The target is a Helicobacter acylphosphatase: MKKRCEFLIFGKVQGVGFRRFVKYRVDKLNEESKVLSGNVCNLSDGSVRVIAQGEEEALEKLCKILEIGPIKSEVERIQSREIDIDESLNDFEILR

The starting binder is a 123-residue nanobody: QVQLQESGGGLVQAGGSLRLSCTTSGRISSIALVSWFRQAPGEEREFVGAIRWASGRTDYADSVKGRFTISRDNAKNTFYLQMNSLKTEDTAVYYCAARGIFRRTASDEPDYWGQGTQVTVSS

A model of the two together, with the target as the first chain:
């Protein structure tokens, strides 16, 4: 069953290549078939927001990827919550 | 869909050590964070520390920092609270708790709780 999640990522996470890291890792997960759609952006409070939609297993893999982050990052806290499905989502993109 | 079971509580003298265990079962792939809380009689439940599932990053309450350590054994799906230099003020029921990935609220509160294990520190 597909779910859509908002992940808010706090710590030393902006200016460290986080958005490109997420996009790269999602593209790797999507190589054989599209398993995740959504977007990643920086927020004005210094956090990174990831919106992702897919099956639970793909979202679980993504959450673990986000917990680690790129080498220059320090992920201190992630808030996740389930939000309503968006039937129009097709791709995973960097916003801003 | 996640179950938590604490063990390892007991009576210990001040200055002593004790290790609590939290065994996780069920859909453990959905866990994001494992936490320890404690509650003394007549008091509110208080945060002790937490460990992030994927990164292993830990965080502790100031009252226990330097004395308590959280660790994990991924092969057994078990998390530990190592408590050193125990004080009588550490006497409480200790709870293991978990926060999942798939939640409808952004609350910081845990989604799953164990039943608790008593720790009594005598002087």
């Amino acid at each position: 069953m597909k779910k859509r999640c908002e992940f808010l990522i706090f710590g030393k996470v902006q200016g460290v290549g986080f958005r490109r890291f997420v996009k790269y890792r999602v593209d790797k997960l999507n190589e054989e078939s599209k398993v995740l759609s959504g977007n990643v952006c920086n927020l004005s409070d210094g956090s990174v927001r990831v919106i992702a939609q897919g099956e639970e297993e793909a979202l679980e893999k993504l959450c673990k990827i986000l917990e680690i982050g790129p080498i220059k990052s320090e992920v201190e806290r992630i808030q996740s919550r389930e939000i309503d499905i968006d039937e129009s989502l097709n791709d995973f993109e960097i916003l801003r | 869909q996640v179950q938590l079971q604490e063990s390892g509580g007991g009576l210990v003298q001040a200055g002593g050590s004790l290790r609590l265990s939290c065994t996780t079962s069920g859909r453990i792939s959905s866990i994001a964070l494992v936490s320890w809380f404690r509650q003394a009689p007549g008091e509110e439940r208080e945060f002790v520390g937490a460990i992030r599932w994927a990164s292993g990053r830990t965080d502790y309450a100031d009252s226990v920092k330097g004395r308590f350590t959280i660790s994990r054994d991924n092969a057994k799906n078990t998390f530990y609270l190592q408590m050193n230099s125990l004080k009588t003020e550490d006497t409480a029921v200790y709870y293991c708790a978990a926060r999942g990935i798939f939640r409808r609220t952004a609350s910081d509160e845990p989604d799953y709780w164990g039943q608790g294990t008593q720790v009594t520190v005598s002087s």

The site spans a target helix, from E56 to I68, and the strands beside it, chiefly V75 to E82. The binder's CDR1 faces the helix's acidic end, CDR2 sits around target E67, and CDR3 lays I101 and F102 between helix and sheet. Numbering is sequential along each chain and follows no antibody scheme. All structures and outcomes here are computed, with nothing measured in the lab.

The first design is S55K+I101P+R103K. Binder S55 grazes target E67 and I68, I101 rests on F7, E60 and C63 with a backbone hydrogen bond to S80, and R103 pairs backbone to backbone with E82. Computed binding goes down sharply, and no reliable pose emerges. Proline, which has no backbone NH, could disrupt the pairing along the strand, though the other mutations may contribute.

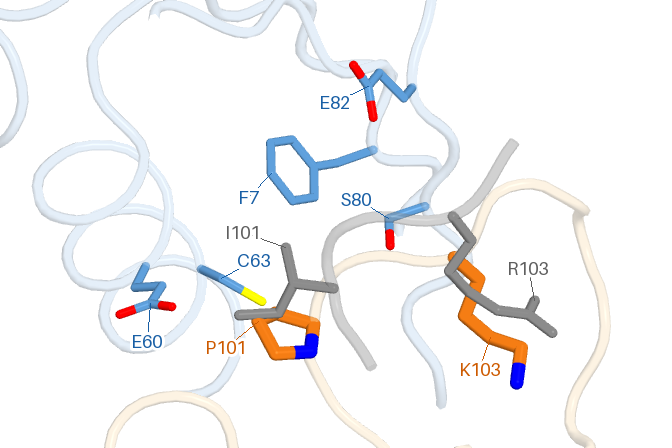
I101P and R103K beside target F7, E60, C63, S80 and E82, with old side chains gray, new ones orange and target residues blue. In every panel, a dashed line is a polar contact in that particular model; the text goes by what most predictions agree on, which may be fewer bonds.

S30R+R104I+D108E alters binder S30, which brushes target E60; R104, which lies against E82 and salt-bridges D84; and D108, which skims R77 and Q79. This is predicted to diminish binding greatly. The complex is too uncertain to read, although isoleucine clearly cannot keep that salt bridge.

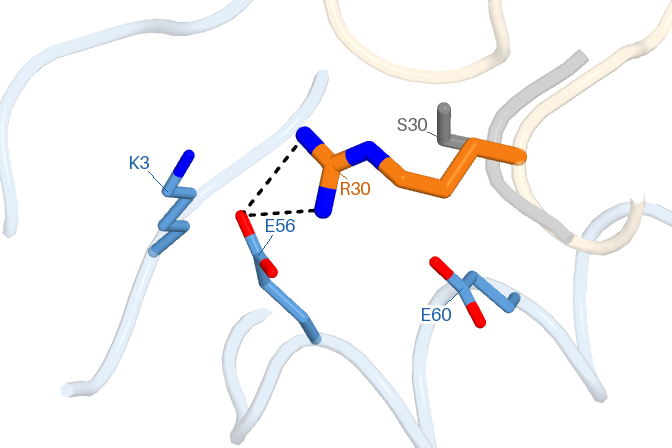
S30R with target K3, E56 and E60.

In S29R+S30R+R57H, the binder gives up S29, hydrogen-bonded to target E60, its lightly touching neighbour S30, and R57, which salt-bridges E74 and leans on E76. The design is far inferior by the score and has no dependable placement. Arginines might seem suited to this acidic patch, but perhaps they crowd CDR1.

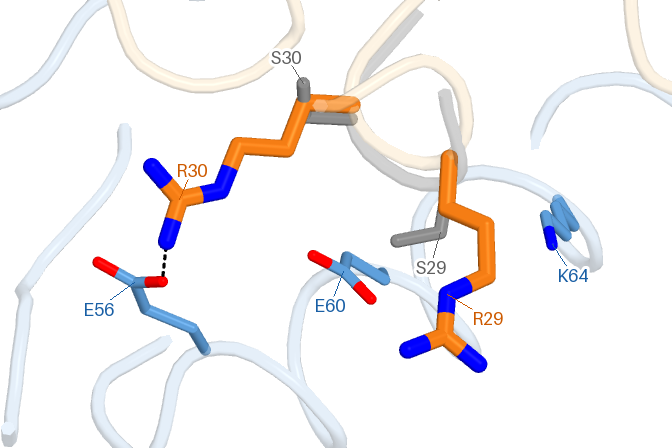
S29R and S30R near target E56, E60 and K64.

W53P+R103K+T105Y changes binder R103, the backbone partner of target E82, along with W53 and T105, which only graze K64 and the S80–R81 stretch respectively. Computed binding goes down. K103 keeps the backbone pairing and binder R99 gains a hydrogen bond to the target's I78 backbone, but neither P53 nor Y105 makes lasting contact. The cost may lie in loop shape.

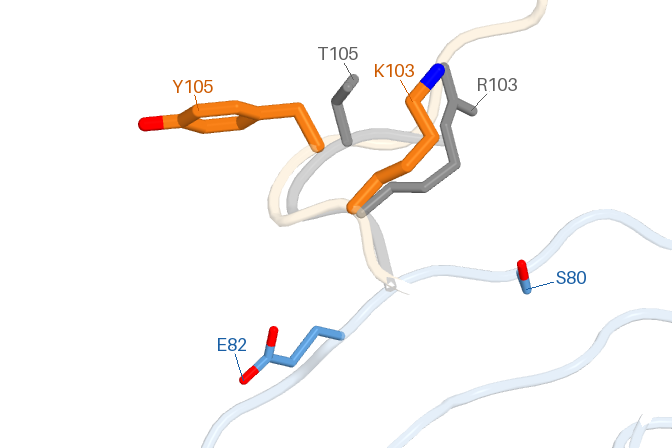
R103K and T105Y alongside target S80 and E82.

Next comes S30D+A54I+R57Y. Binder S30 is at the fringe of target E60, A54 sits against K64 and E67, and R57 engages E74 and E76. Predicted binding falls steeply, leaving no trustworthy pose. An added acid near E60, crowding at position 54 and the missing salt bridge are all plausible causes.

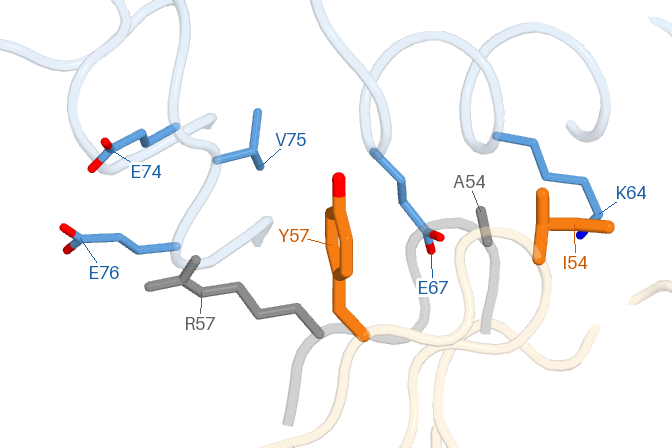
A54I and R57Y with target K64, E67, E74, V75 and E76.

R52Y, again made on the starting binder, replaces an arginine that lies against target E67 and forms a salt bridge with it. Computed binding goes up, making this the best design so far. Y52 contacts E67 and R77 and hydrogen-bonds to the I78 backbone. Binder A54 and S55 also gain backbone hydrogen bonds to E67, with S55 settling against it. The ring seems to span helix and strand while letting CDR2 sit closer.

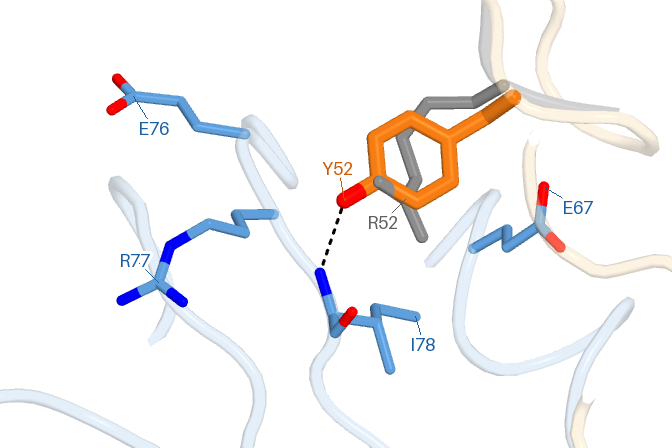
R52Y among target E67, E76, R77 and I78.

With Y52 carried forward, A54D+R57H+F102D changes binder A54, on target K64 and E67; R57, now resting on E76 alone; and F102, nestled among K3, C5, E56, L59 and E60. By the score it is far inferior, and its pose is unreliable. Aspartate at either position would face target glutamates, and at 102 it also removes a large nonpolar surface, so both are suspects.

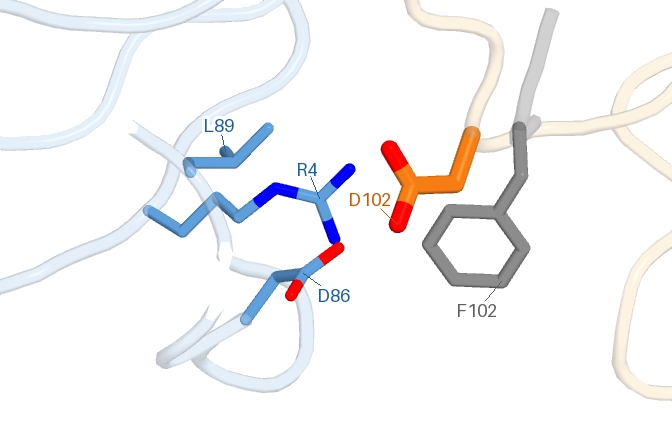
F102D with target R4, D86 and L89, the old binder laid onto the new pose.

W53V+R103K replaces binder W53, in glancing contact with target K64 and E67, and R103, paired with E82. The mutations are predicted to diminish binding. V53 still brushes E67 and K103 retains the backbone bond, so the contacts do not explain the loss.

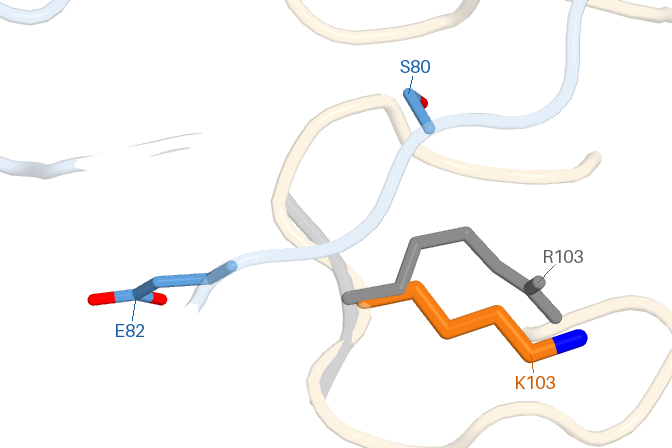
R103K next to target S80 and E82.

S29Y+R99P+T105A involves binder S29, bonded to target E60, and two marginal contacts, R99 at I78 and T105 at S80 and R81. Computed binding drops a long way, with no convincing pose. Proline may distort the base of CDR3, or tyrosine may be too large at 29.

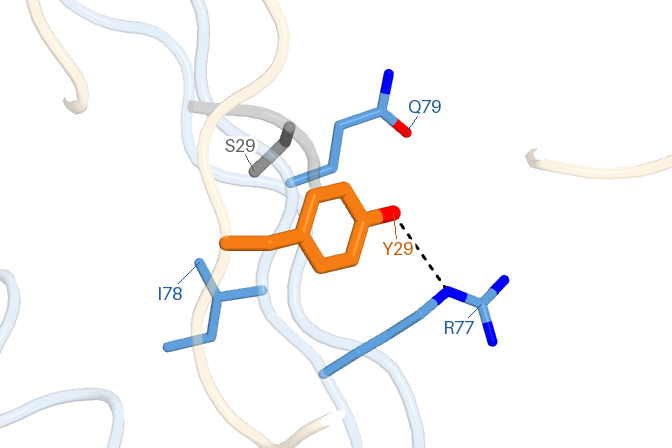
S29Y with target R77, I78 and Q79, the old binder superposed on the new pose.

F102Y+R103Y+D108Q stays within CDR3, where F102 sits between the target's helix and sheet, R103 pairs with E82, and D108 skims R77 and Q79. The result is much inferior by the score, and the binder cannot be placed with confidence. A hydroxyl may be unwelcome near target C5 and L59, but F102Y is not tested alone.

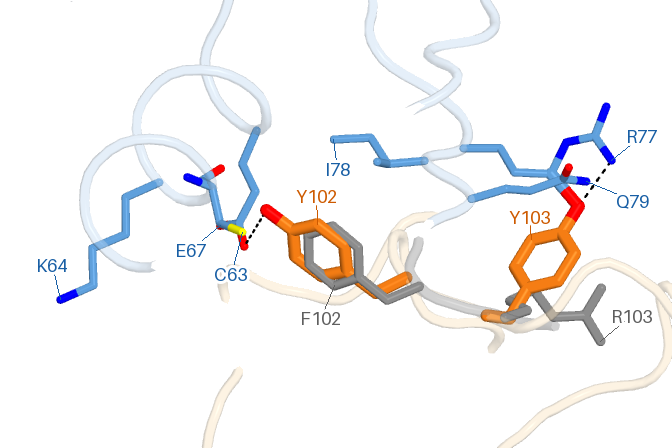
F102Y and R103Y with target C63, K64, E67, R77, I78 and Q79, the old binder overlaid on the new pose.

S29L+S30W+R57L puts hydrophobic residues in place of the binder's serines at target E60 and its arginine on E76. Computed binding goes down heavily. W30 reaches target E56, but L29 and L57 make only faint contact. Binder R27 loses its salt bridge to E60, F102 its packing on E60, and A54 its packing on E67, suggesting that bulk in CDR1 nudges the wider interface out of place.

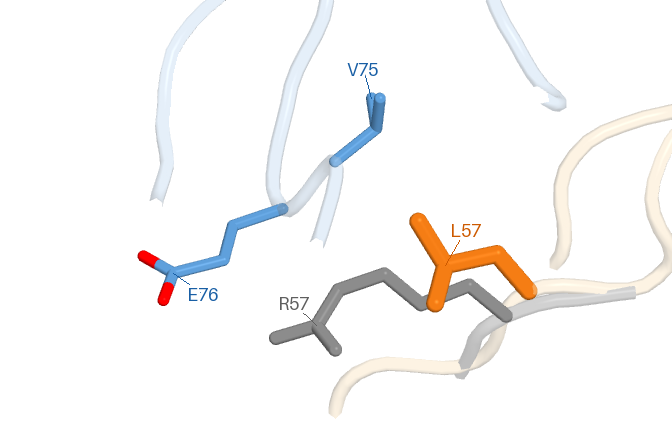
R57L beside target V75 and E76.

Y52K+R99I exchanges the binder tyrosine that touches target E67, R77 and I78, together with R99, which just reaches I78. It is predicted to diminish binding. K52 stays on E67 and hydrogen-bonds to the E76 backbone, but the R77 and I78 contacts go, and I99 finds no stable partner. A flexible lysine probably covers this surface less well than a ring.

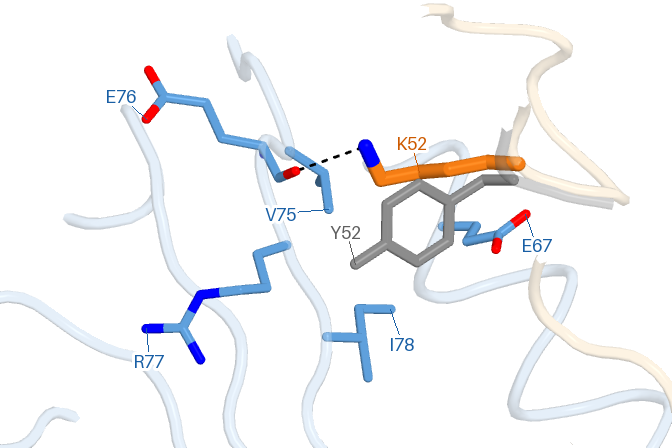
Y52K with target E67, V75, E76, R77 and I78.

In S55R+R57K, the outgoing binder residues are S55, which touches target E67 and bonds to it through its backbone, and R57, lying on E76. This design is inferior by the score. R55 keeps the serine's contacts and adds a hydrogen bond to the I68 backbone, and binder W53 settles on K64, while K57 merely grazes V75 and E76. Looser packing at 57, or the cost of ordering a long side chain at 55, may outweigh those gains.

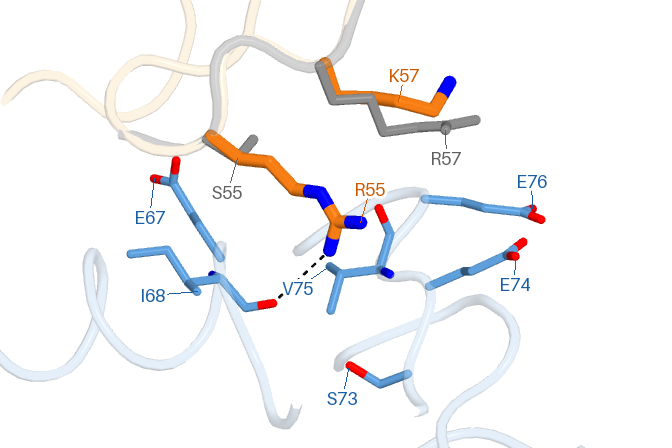
S55R and R57K near target E67, I68, S73, E74, V75 and E76.

S29G+R57H+R104L changes binder S29, bonded to target E60; R57, on E76; and R104, which by now hardly reaches E82. Computed binding is about unchanged, and the mutations are not kept. G29 lacks the hydrogen bond, H57 still lies on E76, L104 stays peripheral, and binder F102 gains contact with E82. Unless the effects cancel, the serine's bond looks dispensable, and R57H seems unlikely to explain the earlier large losses alone.

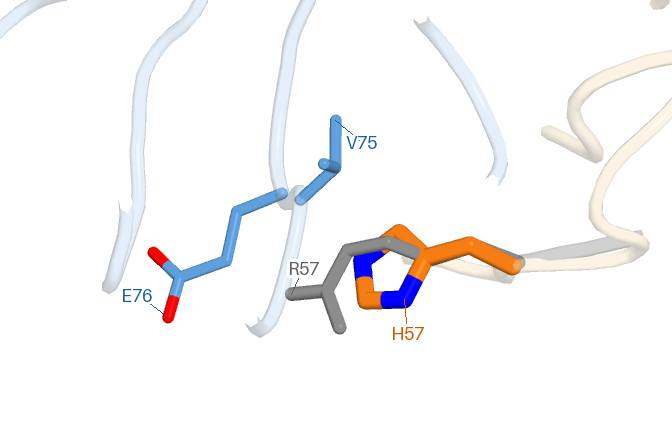
R57H with target V75 and E76.

R104G+A106F replaces that same peripheral arginine and binder A106, whose backbone hydrogen-bonds to target Q79. The pair is predicted to boost binding and joins Y52 in the best design so far. F106 spreads across target E6, L8, Q79, S80 and R81, and binder S107 now makes a backbone bond to Q79. Covering the sheet around L8 is the likely benefit, though glycine may help the loop turn into place.

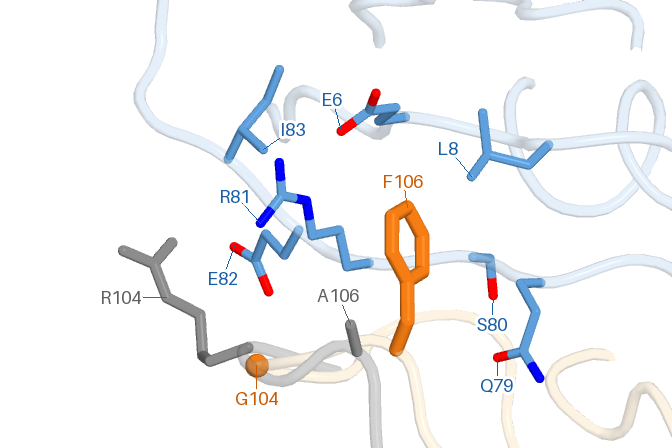
A106F and R104G with target E6, L8, Q79, S80, R81, E82 and I83.

On that background, S55H+S107N swaps binder serines whose backbones bond to target E67 and Q79 respectively. Computed binding goes down markedly. H55 lies against E67 and I68 and N107 only brushes Q79, with both hydrogen bonds gone. The larger side chains may hold the backbone away, although size cannot be the whole story, since R55 keeps its bond.

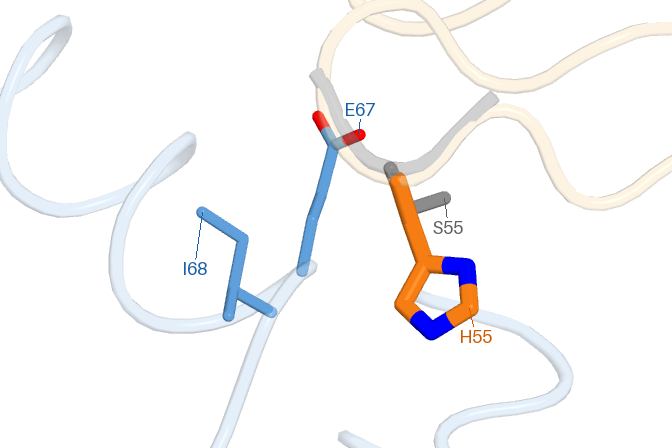
S55H beside target E67 and I68.

A32I+Y52W+T105S changes binder A32, which grazes target E67; Y52, on E67 and R77 and bonded to the I78 backbone; and T105, lightly touching S80 and R81. The design is superior by the score, and all its mutations are kept. I32 meets target C63 and I78, W52 covers E67, R77 and I78 without the tyrosine's hydrogen bond, and S105 remains marginal. Fuller nonpolar packing between helix and strand probably explains the gain, though no single mutation can be credited.

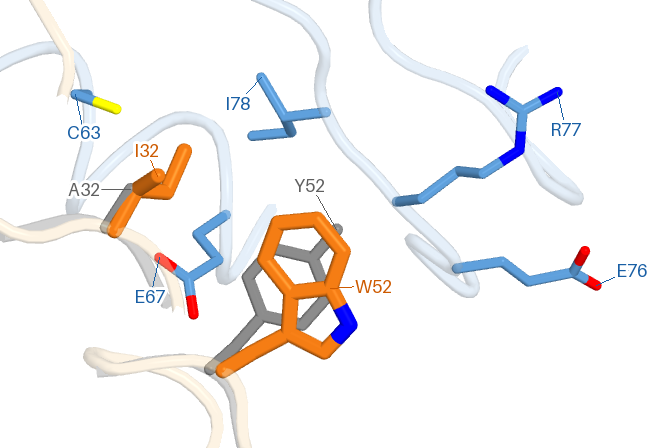
Y52W and A32I among target C63, E67, E76, R77 and I78.

The best design overall is A32I+R52W+R104G+T105S+A106F relative to the start, far superior to it by the score and with a confidently predicted interface: QVQLQESGGGLVQAGGSLRLSCTTSGRISSIILVSWFRQAPGEEREFVGAIWWASGRTDYADSVKGRFTISRDNAKNTFYLQMNSLKTEDTAVYYCAARGIFRGSFSDEPDYWGQGTQVTVSS

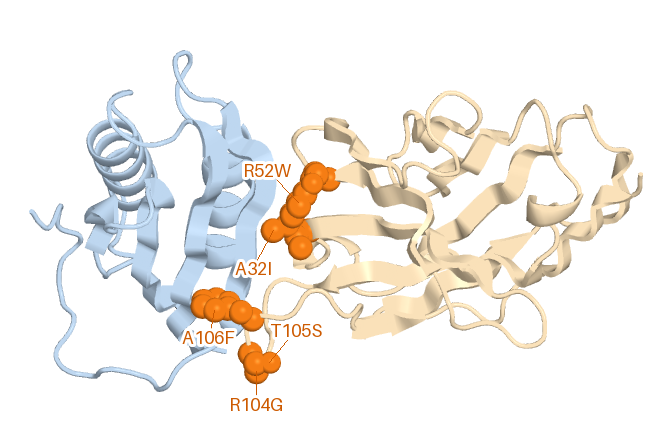
The whole final complex, with the target pale blue, the binder pale orange and side chains that differ from the start as orange spheres.

Although this site is rich in charged residues, the predictions favor a binder that covers its nonpolar parts. Binder I101 and F102 sit between helix and sheet, around target C5, F7, L59 and C63. The favored designs add an aliphatic side chain at 32 against C63 and I78, an aromatic at 52 spanning E67 to I78, and an aromatic at 106 over L8, accompanied by glycine at 104. Around this packing, binder R27 salt-bridges target E56 and E60, position 57 rests on E76, and D108 hydrogen-bonds to Q79. The binder's backbone supplies further hydrogen bonds, from 54 and 55 to E67, from 103 to E82 and from 107 to Q79.

What to avoid is less certain, because every loss comes from combined mutations. The predictions disfavor designs with bulky residues at binder 29 and 30, prolines at 53, 99 or 101, aspartates facing the helix's glutamates, or a more polar residue at 102. They lean toward keeping W53 and R103, and toward leaving 54, 55 and 107 small, where the binder's backbone comes close to the target.